# Reshaping a nanobody against a Paenibacillus protein

The target is a peptidase A2 domain-containing protein from an unclassified Paenibacillus, and the sequence here may be just one domain of it.

Target sequence: MRVQKRADINFKSFEGWTPLHVAVDISLDGTIQSGGSPGEEPTEVIKYLLDNGADITILECNGKTPIDIAKDNNSQKIINFLENY

Starting nanobody: QVQLVESGGGLVQAGGSLRLSCAASGITGEILYEGWYRQAPGKERELVAGIIVRVGISYYADSVKGRFTISRDNAKNTVYLQMNSLKPEDTAVYYCAARIEGVPGNLYWGQGTQVTVSS

Backbone model:
Amino acid sequence: MRVQKRADINFKSFEGWTPLHVAVDISLDGTIQSGGSPGEEPTEVIKYLLDNGADITILECNGKTPIDIAKDNNSQKIINFLENY
Amino acid sequence: QVQLVESGGGLVQAGGSLRLSCAASGITGEILYEGWYRQAPGKERELVAGIIVRVGISYYADSVKGRFTISRDNAKNTVYLQMNSLKPEDTAVYYCAARIEGVPGNLYWGQGTQVTVSS
């Protein structure tokens, strides 16, 4: 995995989505849409973003953090990963 | 009206290369993520490679690391998958998928393109 330097890692989209919000959302969709089971969500991208300075506290335009997105979708693996990082 | 169209699939000998393209049209918001997925007969669809567009971070399934490269032409809204050193195990239907701002929670999917790798 490779990221361009830290200035970009917390950049918010127009609706407030950081790359970390995207990664959490995609990990859930990728698992479910690909026929995977709950609890198989990939955390590799999420870990990489956090290791490179992603701010887990940033709110998107509806007031949700990346953890809130994981909670809304009942992804216990991603919730546990984010809470214990 | 978002449409993803894959191209570049086909039959290739083991050890060969193919380049897949996925052109996105009808886009009304920012493309946040694009990925390539594949599904072999009798198996679940699996992630092959993905890119988080804003930061340019790419990632790969372990089975394709070092052989496949995802890239993007931002001006054309086109994502590519360069597949080198192909193996029969890479035989599958390959799908392009995208997350576009304004419709959280769901991926848009292409129709798929067949890749067949013969011994």

The site on the target combines helices and loops. The helices present hydrophobic P19, V22, A23, I26, V45, Y48 and L49 along with acidic D25 and D29, while the loops contribute the N-terminus, F11, S13, F14, E15 and W17.

All structures and binding effects described here are computed, with none measured. Numbering is sequential along each chain and follows no antibody scheme. Each round makes substitutions in the template, the best nanobody so far.

## Round 1: Y59L, R99P, G105Y

In the starting nanobody, Y59 of CDR2 rests on target V45. In CDR3, R99 forms salt bridges with target D25 and D29 and leans on I26, while G105 has no steady partner. The predicted effect is strongly negative, and no reliable complex emerges. Proline removes a well-matched charge and may distort the loop, though the other substitutions could share the blame.

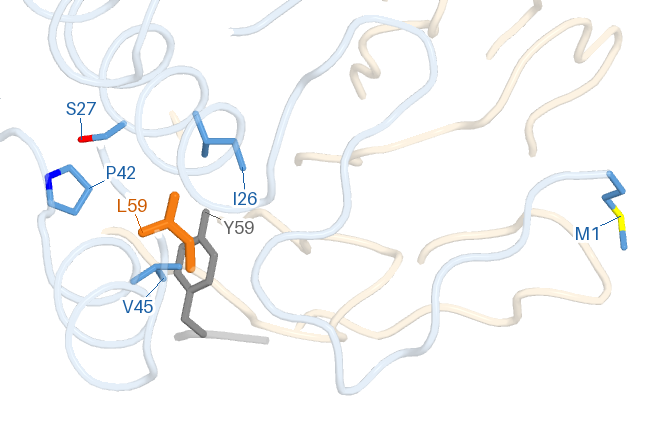
Y59L near target I26, P42 and V45, with the old side chain gray, the new one orange and target residues blue. Throughout, dashed lines are the polar contacts of just the one model drawn; only those that persist from model to model count as bonds in the text.

## Round 2: S58T, R99K, E101D

S58 in CDR2 grazes target M1, and R99 pairs with target D25 and D29. E101 in CDR3 hydrogen-bonds to target S13 and the E15 backbone, close to the E15 carboxylate. Here the predicted effect is positive, and all three substitutions enter the template.

T58 still grazes M1. K99 keeps the D25 bridge and, along with binder L32, now lies against target W17. D101 adds a bond to the target F14 backbone and escapes the like-charge encounter. Either CDR3 change could explain the gain.

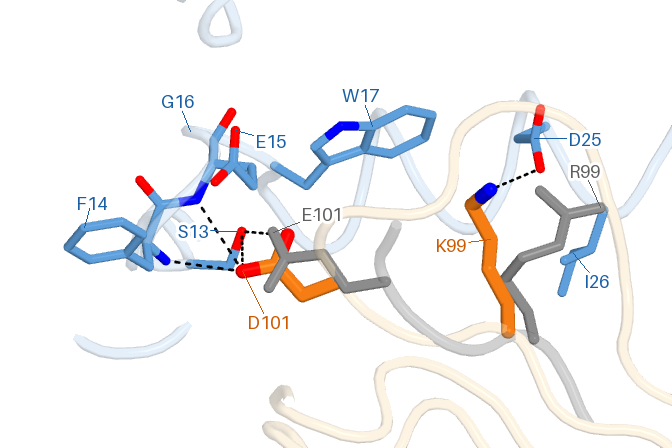
E101D and R99K beside target S13, E15, W17 and D25.

## Round 3: Y33K, I52V

Y33 in CDR1 touches target I26, and I52 in CDR2 covers target P19 and A23. The predicted effect is roughly neutral, so the template stays.

The pose shifts, with V52 on target P19 and V22. K33 bridges to target D25 and D29, but binder K99 loses its own bridge to D25, so the gains and losses may cancel.

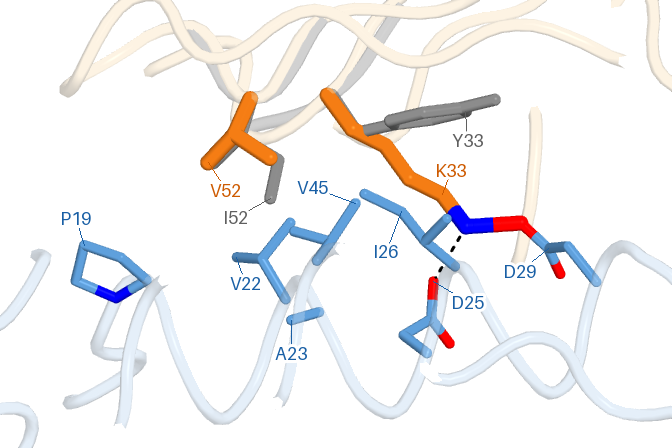
I52V and Y33K with target P19, V22, I26, D25 and D29.

## Round 4: E30T, V55W

E30 in CDR1 brushes target S13, while V55 in CDR2 sits against target D8 and P19. This pair has a large negative predicted effect.

T30 holds no steady contact. W55 reaches target T18, P19, V22 and the F11 backbone, but binder L32 and K99 lose target W17, and I52 loses target A23. The bulky indole probably makes room for itself at its neighbours' expense.

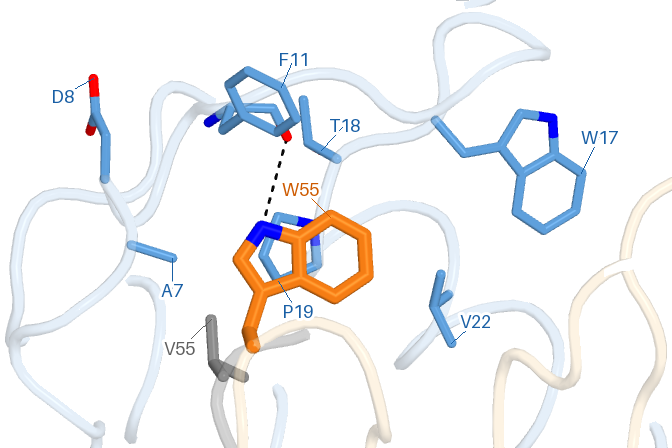
V55W among target D8, F11, T18, P19 and V22.

## Round 5: V55T, I57A, T58D

Within CDR2, V55 meets target D8 and P19, I57 lies on target M1, Y48 and L49, and T58 skims M1. The predicted effect comes out negative.

T55 touches target I9 and P19, D58 makes only glancing contacts, and A57 retains Y48 alone. Alanine likely leaves this hydrophobic patch underfilled, although the added polarity nearby may also cost something.

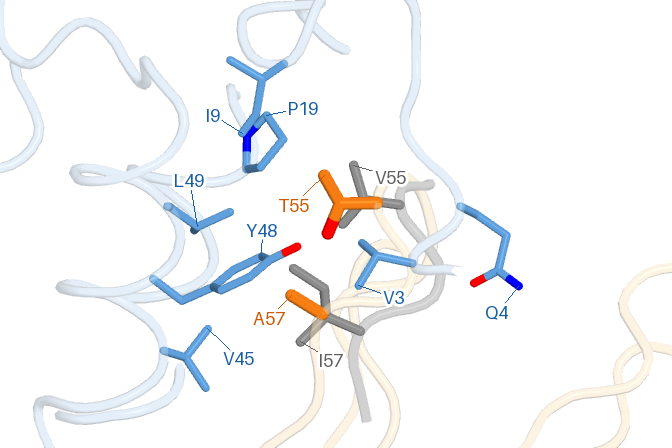
V55T and I57A with target I9, P19, Y48 and L49.

## Round 6: L32N, G105R

L32 in CDR1 contacts target W17 and V22, and G105 only just reaches target D25. Together the substitutions have a negative predicted effect.

N32 keeps V22 but loses W17, while R105 passes loosely by target D25 and D29 without forming a salt bridge. The design seems to give up useful hydrophobic contact for a charge that finds no firm partner.

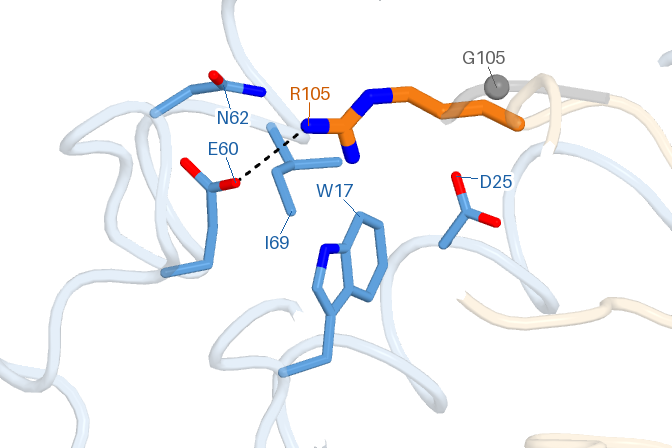
G105R near target W17, D25 and I69.

## Round 7: Y33R, I57V

The template still dates from round 2, with Y33 on target I26 and I57 on target M1, Y48 and L49. The predicted effect is positive, and both substitutions are carried forward.

R33 lies along target V22 and I26 and bridges to D25 and D29. V57 keeps M1 and Y48. Binder framework residue Y37 gains a hydrogen bond to D29, and binder I52 reaches I26. Arginine is the likelier contributor, since its stem suits the hydrophobic helix face and its tip the acids. Unlike in round 3, binder K99 keeps its bridge.

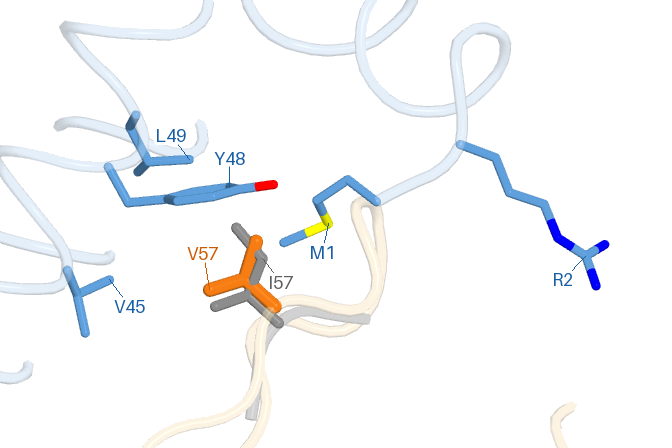
I57V against target M1, Y48 and L49.

## Round 8: R54T, Y59W

R54 in CDR2 leans on target F11, and Y59 on target I26 and V45. Against the new template, the predicted effect is negative.

T54 still meets F11. W59 keeps V45 but trades I26 for target P42, and binder L32 loses target V22. The larger ring may fit less well across the helices, though its effect is not isolated.

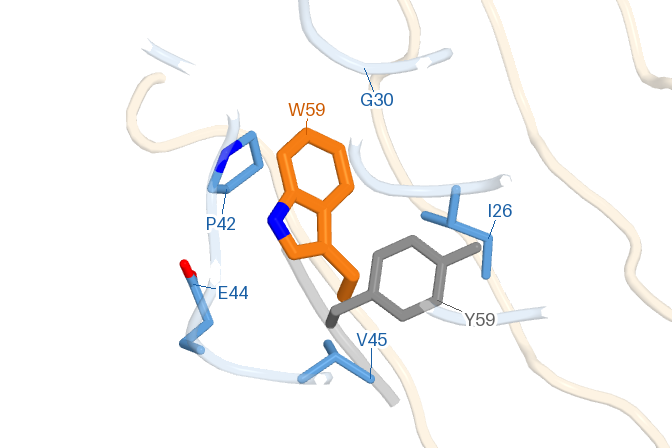
Y59W with target I26, P42 and V45.

## Round 9: R33Y, D101E, V103T

R33 bridges to target D25 and D29, D101 bonds to target S13 and the backbone of F14 and E15, and V103 in CDR3 has no stable contact. The predicted effect is negative by a wide margin.

Y33 touches only target I26, and the bond from binder Y37 to D29 disappears. E101 keeps the loop bonds but brings its charge near E15, while T103 stays free. Losing the arginine's salt bridges is the most plausible cause.

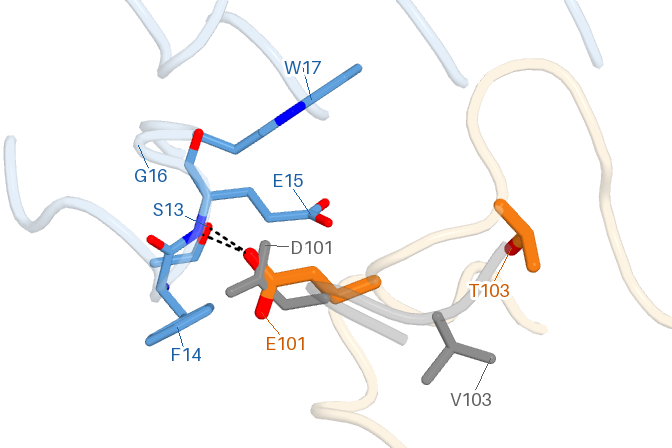
D101E and V103T with the target loop from S13 to W17.

## Round 10: R54K, Y59R, D101S

R54 contacts target F11, Y59 covers target I26 and V45, and D101 holds the target loop from S13 to E15. A strongly negative predicted effect follows, and the nanobody cannot be placed with confidence. Arginine may be a poor substitute for a ring on a hydrophobic surface, and serine may not sustain the carboxylate's hydrogen bonds.

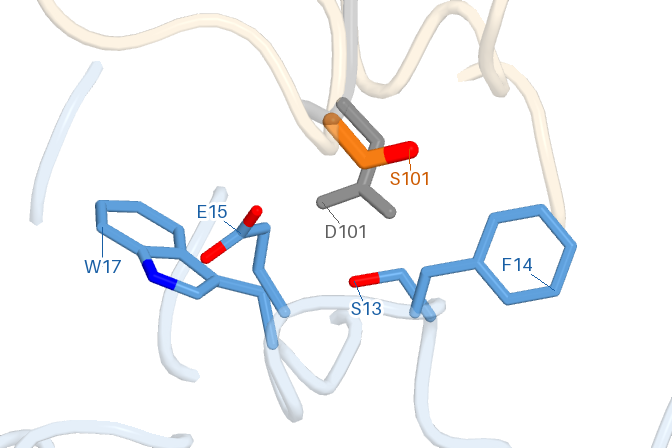
D101S beside target S13, F14, E15 and W17.

## Round 11: V55D, L107K

V55 rests on target P19, and L107 in CDR3 lightly touches target D29. The predicted effect is sharply negative, leaving no trustworthy pose to inspect. Aspartate would put a charge against the P19 ring and near acidic target D8, a likely penalty that a lysine near D29 does not appear to offset.

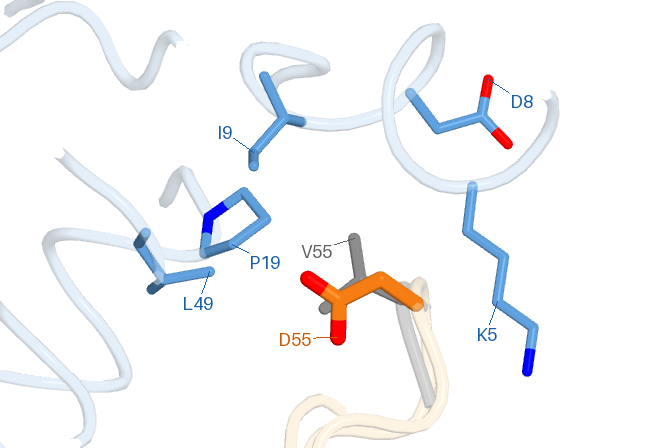
V55D overlaid on the template's pose, near target D8, I9 and P19.

## Round 12: V55K, Y59I

Again V55 starts on target P19, with Y59 spanning target I26 and V45. The predicted effect is heavily negative, and the binding geometry is unresolved. Taken with round 11, this suggests that position 55 dislikes either charge, although losing the aromatic ring at 59 could matter as much.

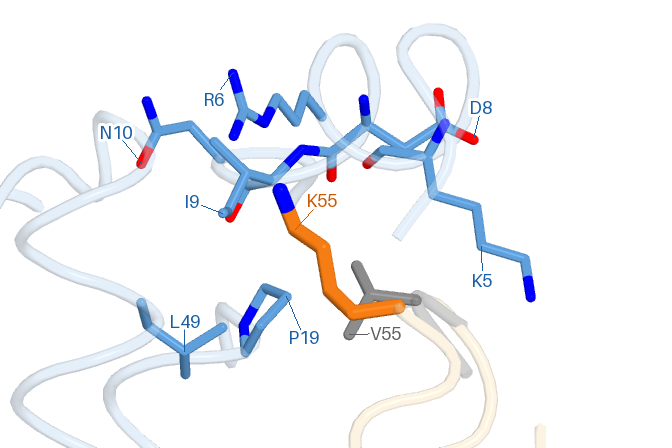
V55K overlaid on the template's pose, near target K5, D8 and P19.

## Round 13: R54S, D101E

R54 lies against target F11, while D101 bonds to target S13 and the F14 and E15 backbone. This time the predicted effect is positive, and the pair joins the template.

S54 keeps F11. E101 bonds to S13 and the E15 backbone despite the nearby like charge, and binder E30 now touches S13 and takes over the F14 backbone bond. Small serine may let CDR1 settle against this loop. Glutamate at 101 has appeared in both gains and losses, so it earns no clear credit.

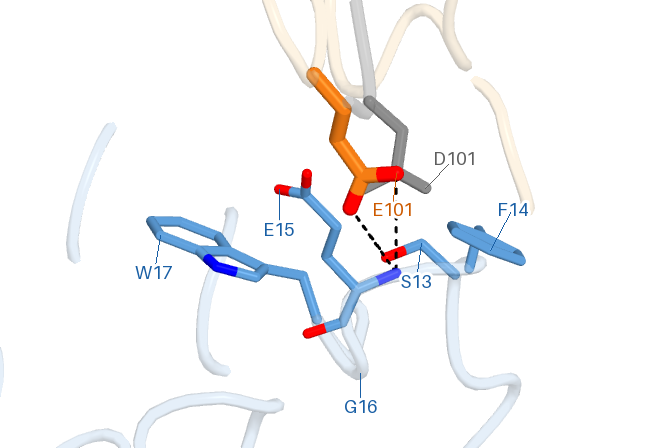
D101E alongside target S13, F14 and E15.

## Round 14: E30D, L107V

E30 contacts target S13 and the F14 backbone, while L107 is marginal at target D29. The prediction is essentially unchanged, and the template is kept.

D30 reproduces the glutamate's contacts, and V107 has no steady partner. Binder L32 regains target V22 and the binder G102 backbone bonds to target E15, without net benefit. Either acid seems adequate at position 30.

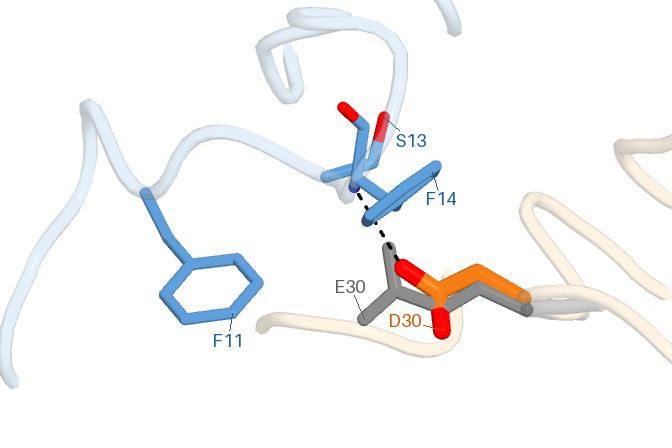
E30D near target F11, S13 and F14.

## Round 15: L32F, S54V

L32 sits on target W17 and S54 on target F11. Enlarging both has a strongly negative predicted effect, with no dependable arrangement of the complex. A rigid phenyl ring or a branched valine may crowd the target loop, but there are no contacts to tell which.

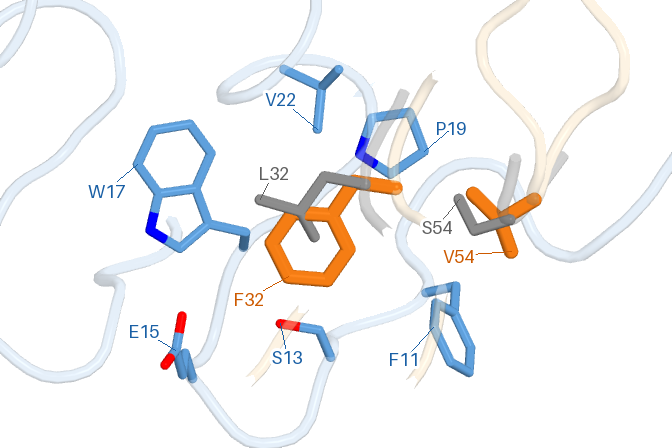
L32F and S54V with target F11, W17 and V22.

## Round 16: I52N, K99H

I52 covers target P19, V22 and I26, and K99 lies on target W17 while bridging to D25. The predicted effect is large and negative, and the pose becomes uncertain. Asparagine would put a polar amide in the hydrophobic centre, while the shorter, mostly neutral histidine probably cannot maintain the salt bridge.

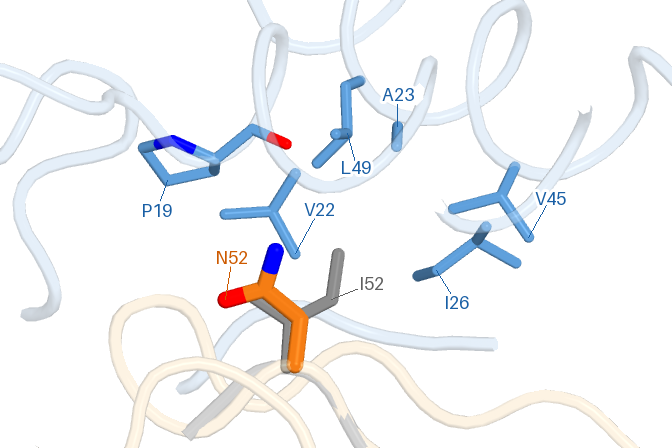
I52N overlaid on the template's pose, among target P19, V22, A23 and I26.

## Round 17: Y59K, E101R

Y59 touches target M1, I26 and V45, and E101 bonds to target S13 and the E15 backbone. For this pair the predicted effect is severely negative, and no convincing complex forms. Arginine might seem a natural partner for E15, but it cannot accept hydrogen bonds as a carboxylate does. That loss, the missing ring at 59, or both could be responsible.

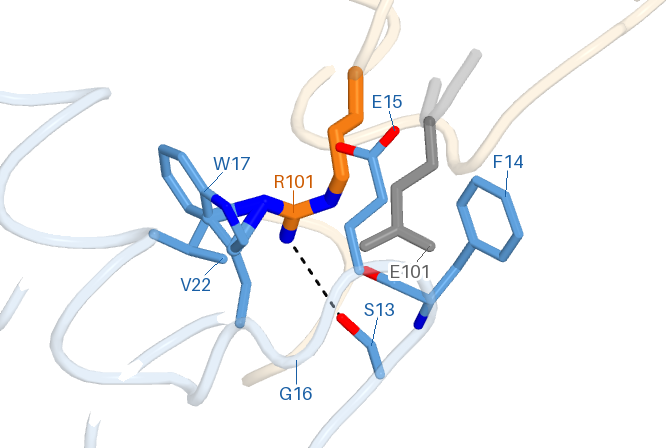
E101R beside target S13, E15 and W17.

## What this target wants

The best design is the template from round 13, predicted to be far better than the start. It carries Y33R, R54S, I57V, S58T and R99K, with position 101 back at glutamate, and its interface is modelled with confidence.

Final nanobody: QVQLVESGGGLVQAGGSLRLSCAASGITGEILREGWYRQAPGKERELVAGIIVSVGVTYYADSVKGRFTISRDNAKNTVYLQMNSLKPEDTAVYYCAAKIEGVPGNLYWGQGTQVTVSS

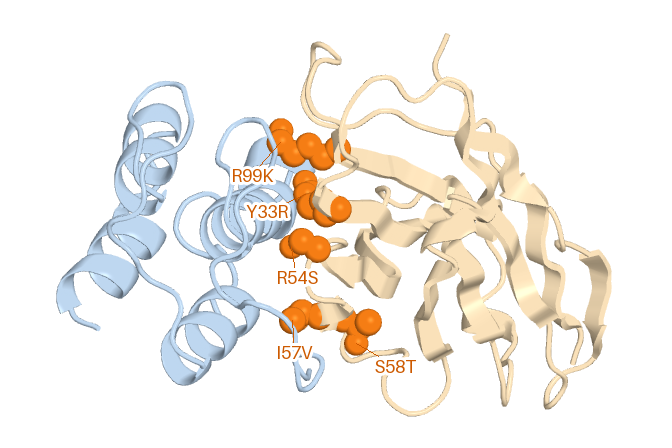
The whole final complex, with the target pale blue, the binder pale orange and side chains that differ from the start as orange spheres.

Because substitutions always came in groups, the preferences at single positions are inferences. The predictions favor positive charge placed precisely at target D25 and D29. Binder R33 reaches both while covering target V22 and I26, supported by binder K99 on D25 and W17 and by binder Y37 on D29.

Across the hydrophobic face, they favor moderately sized aliphatic side chains: binder L32 on target W17, I52 on the helix around target V22, V55 on target P19 and V57 on target Y48. Tyrosine is preferred at binder position 59, over target I26 and V45, and every design that replaces it fares worse. At the target loop from F11 to E15, the favored combination is a small serine at binder position 54 with acids of either length at 30 and 101 to accept hydrogen bonds.

The predictions disfavor charged or polar groups at binder positions 32, 52 and 55, large rings at 32 and 55, and loss of the positive charge at 33 or 99 or the acid at 101. New contacts seem to help mainly when the existing salt bridges and central packing survive.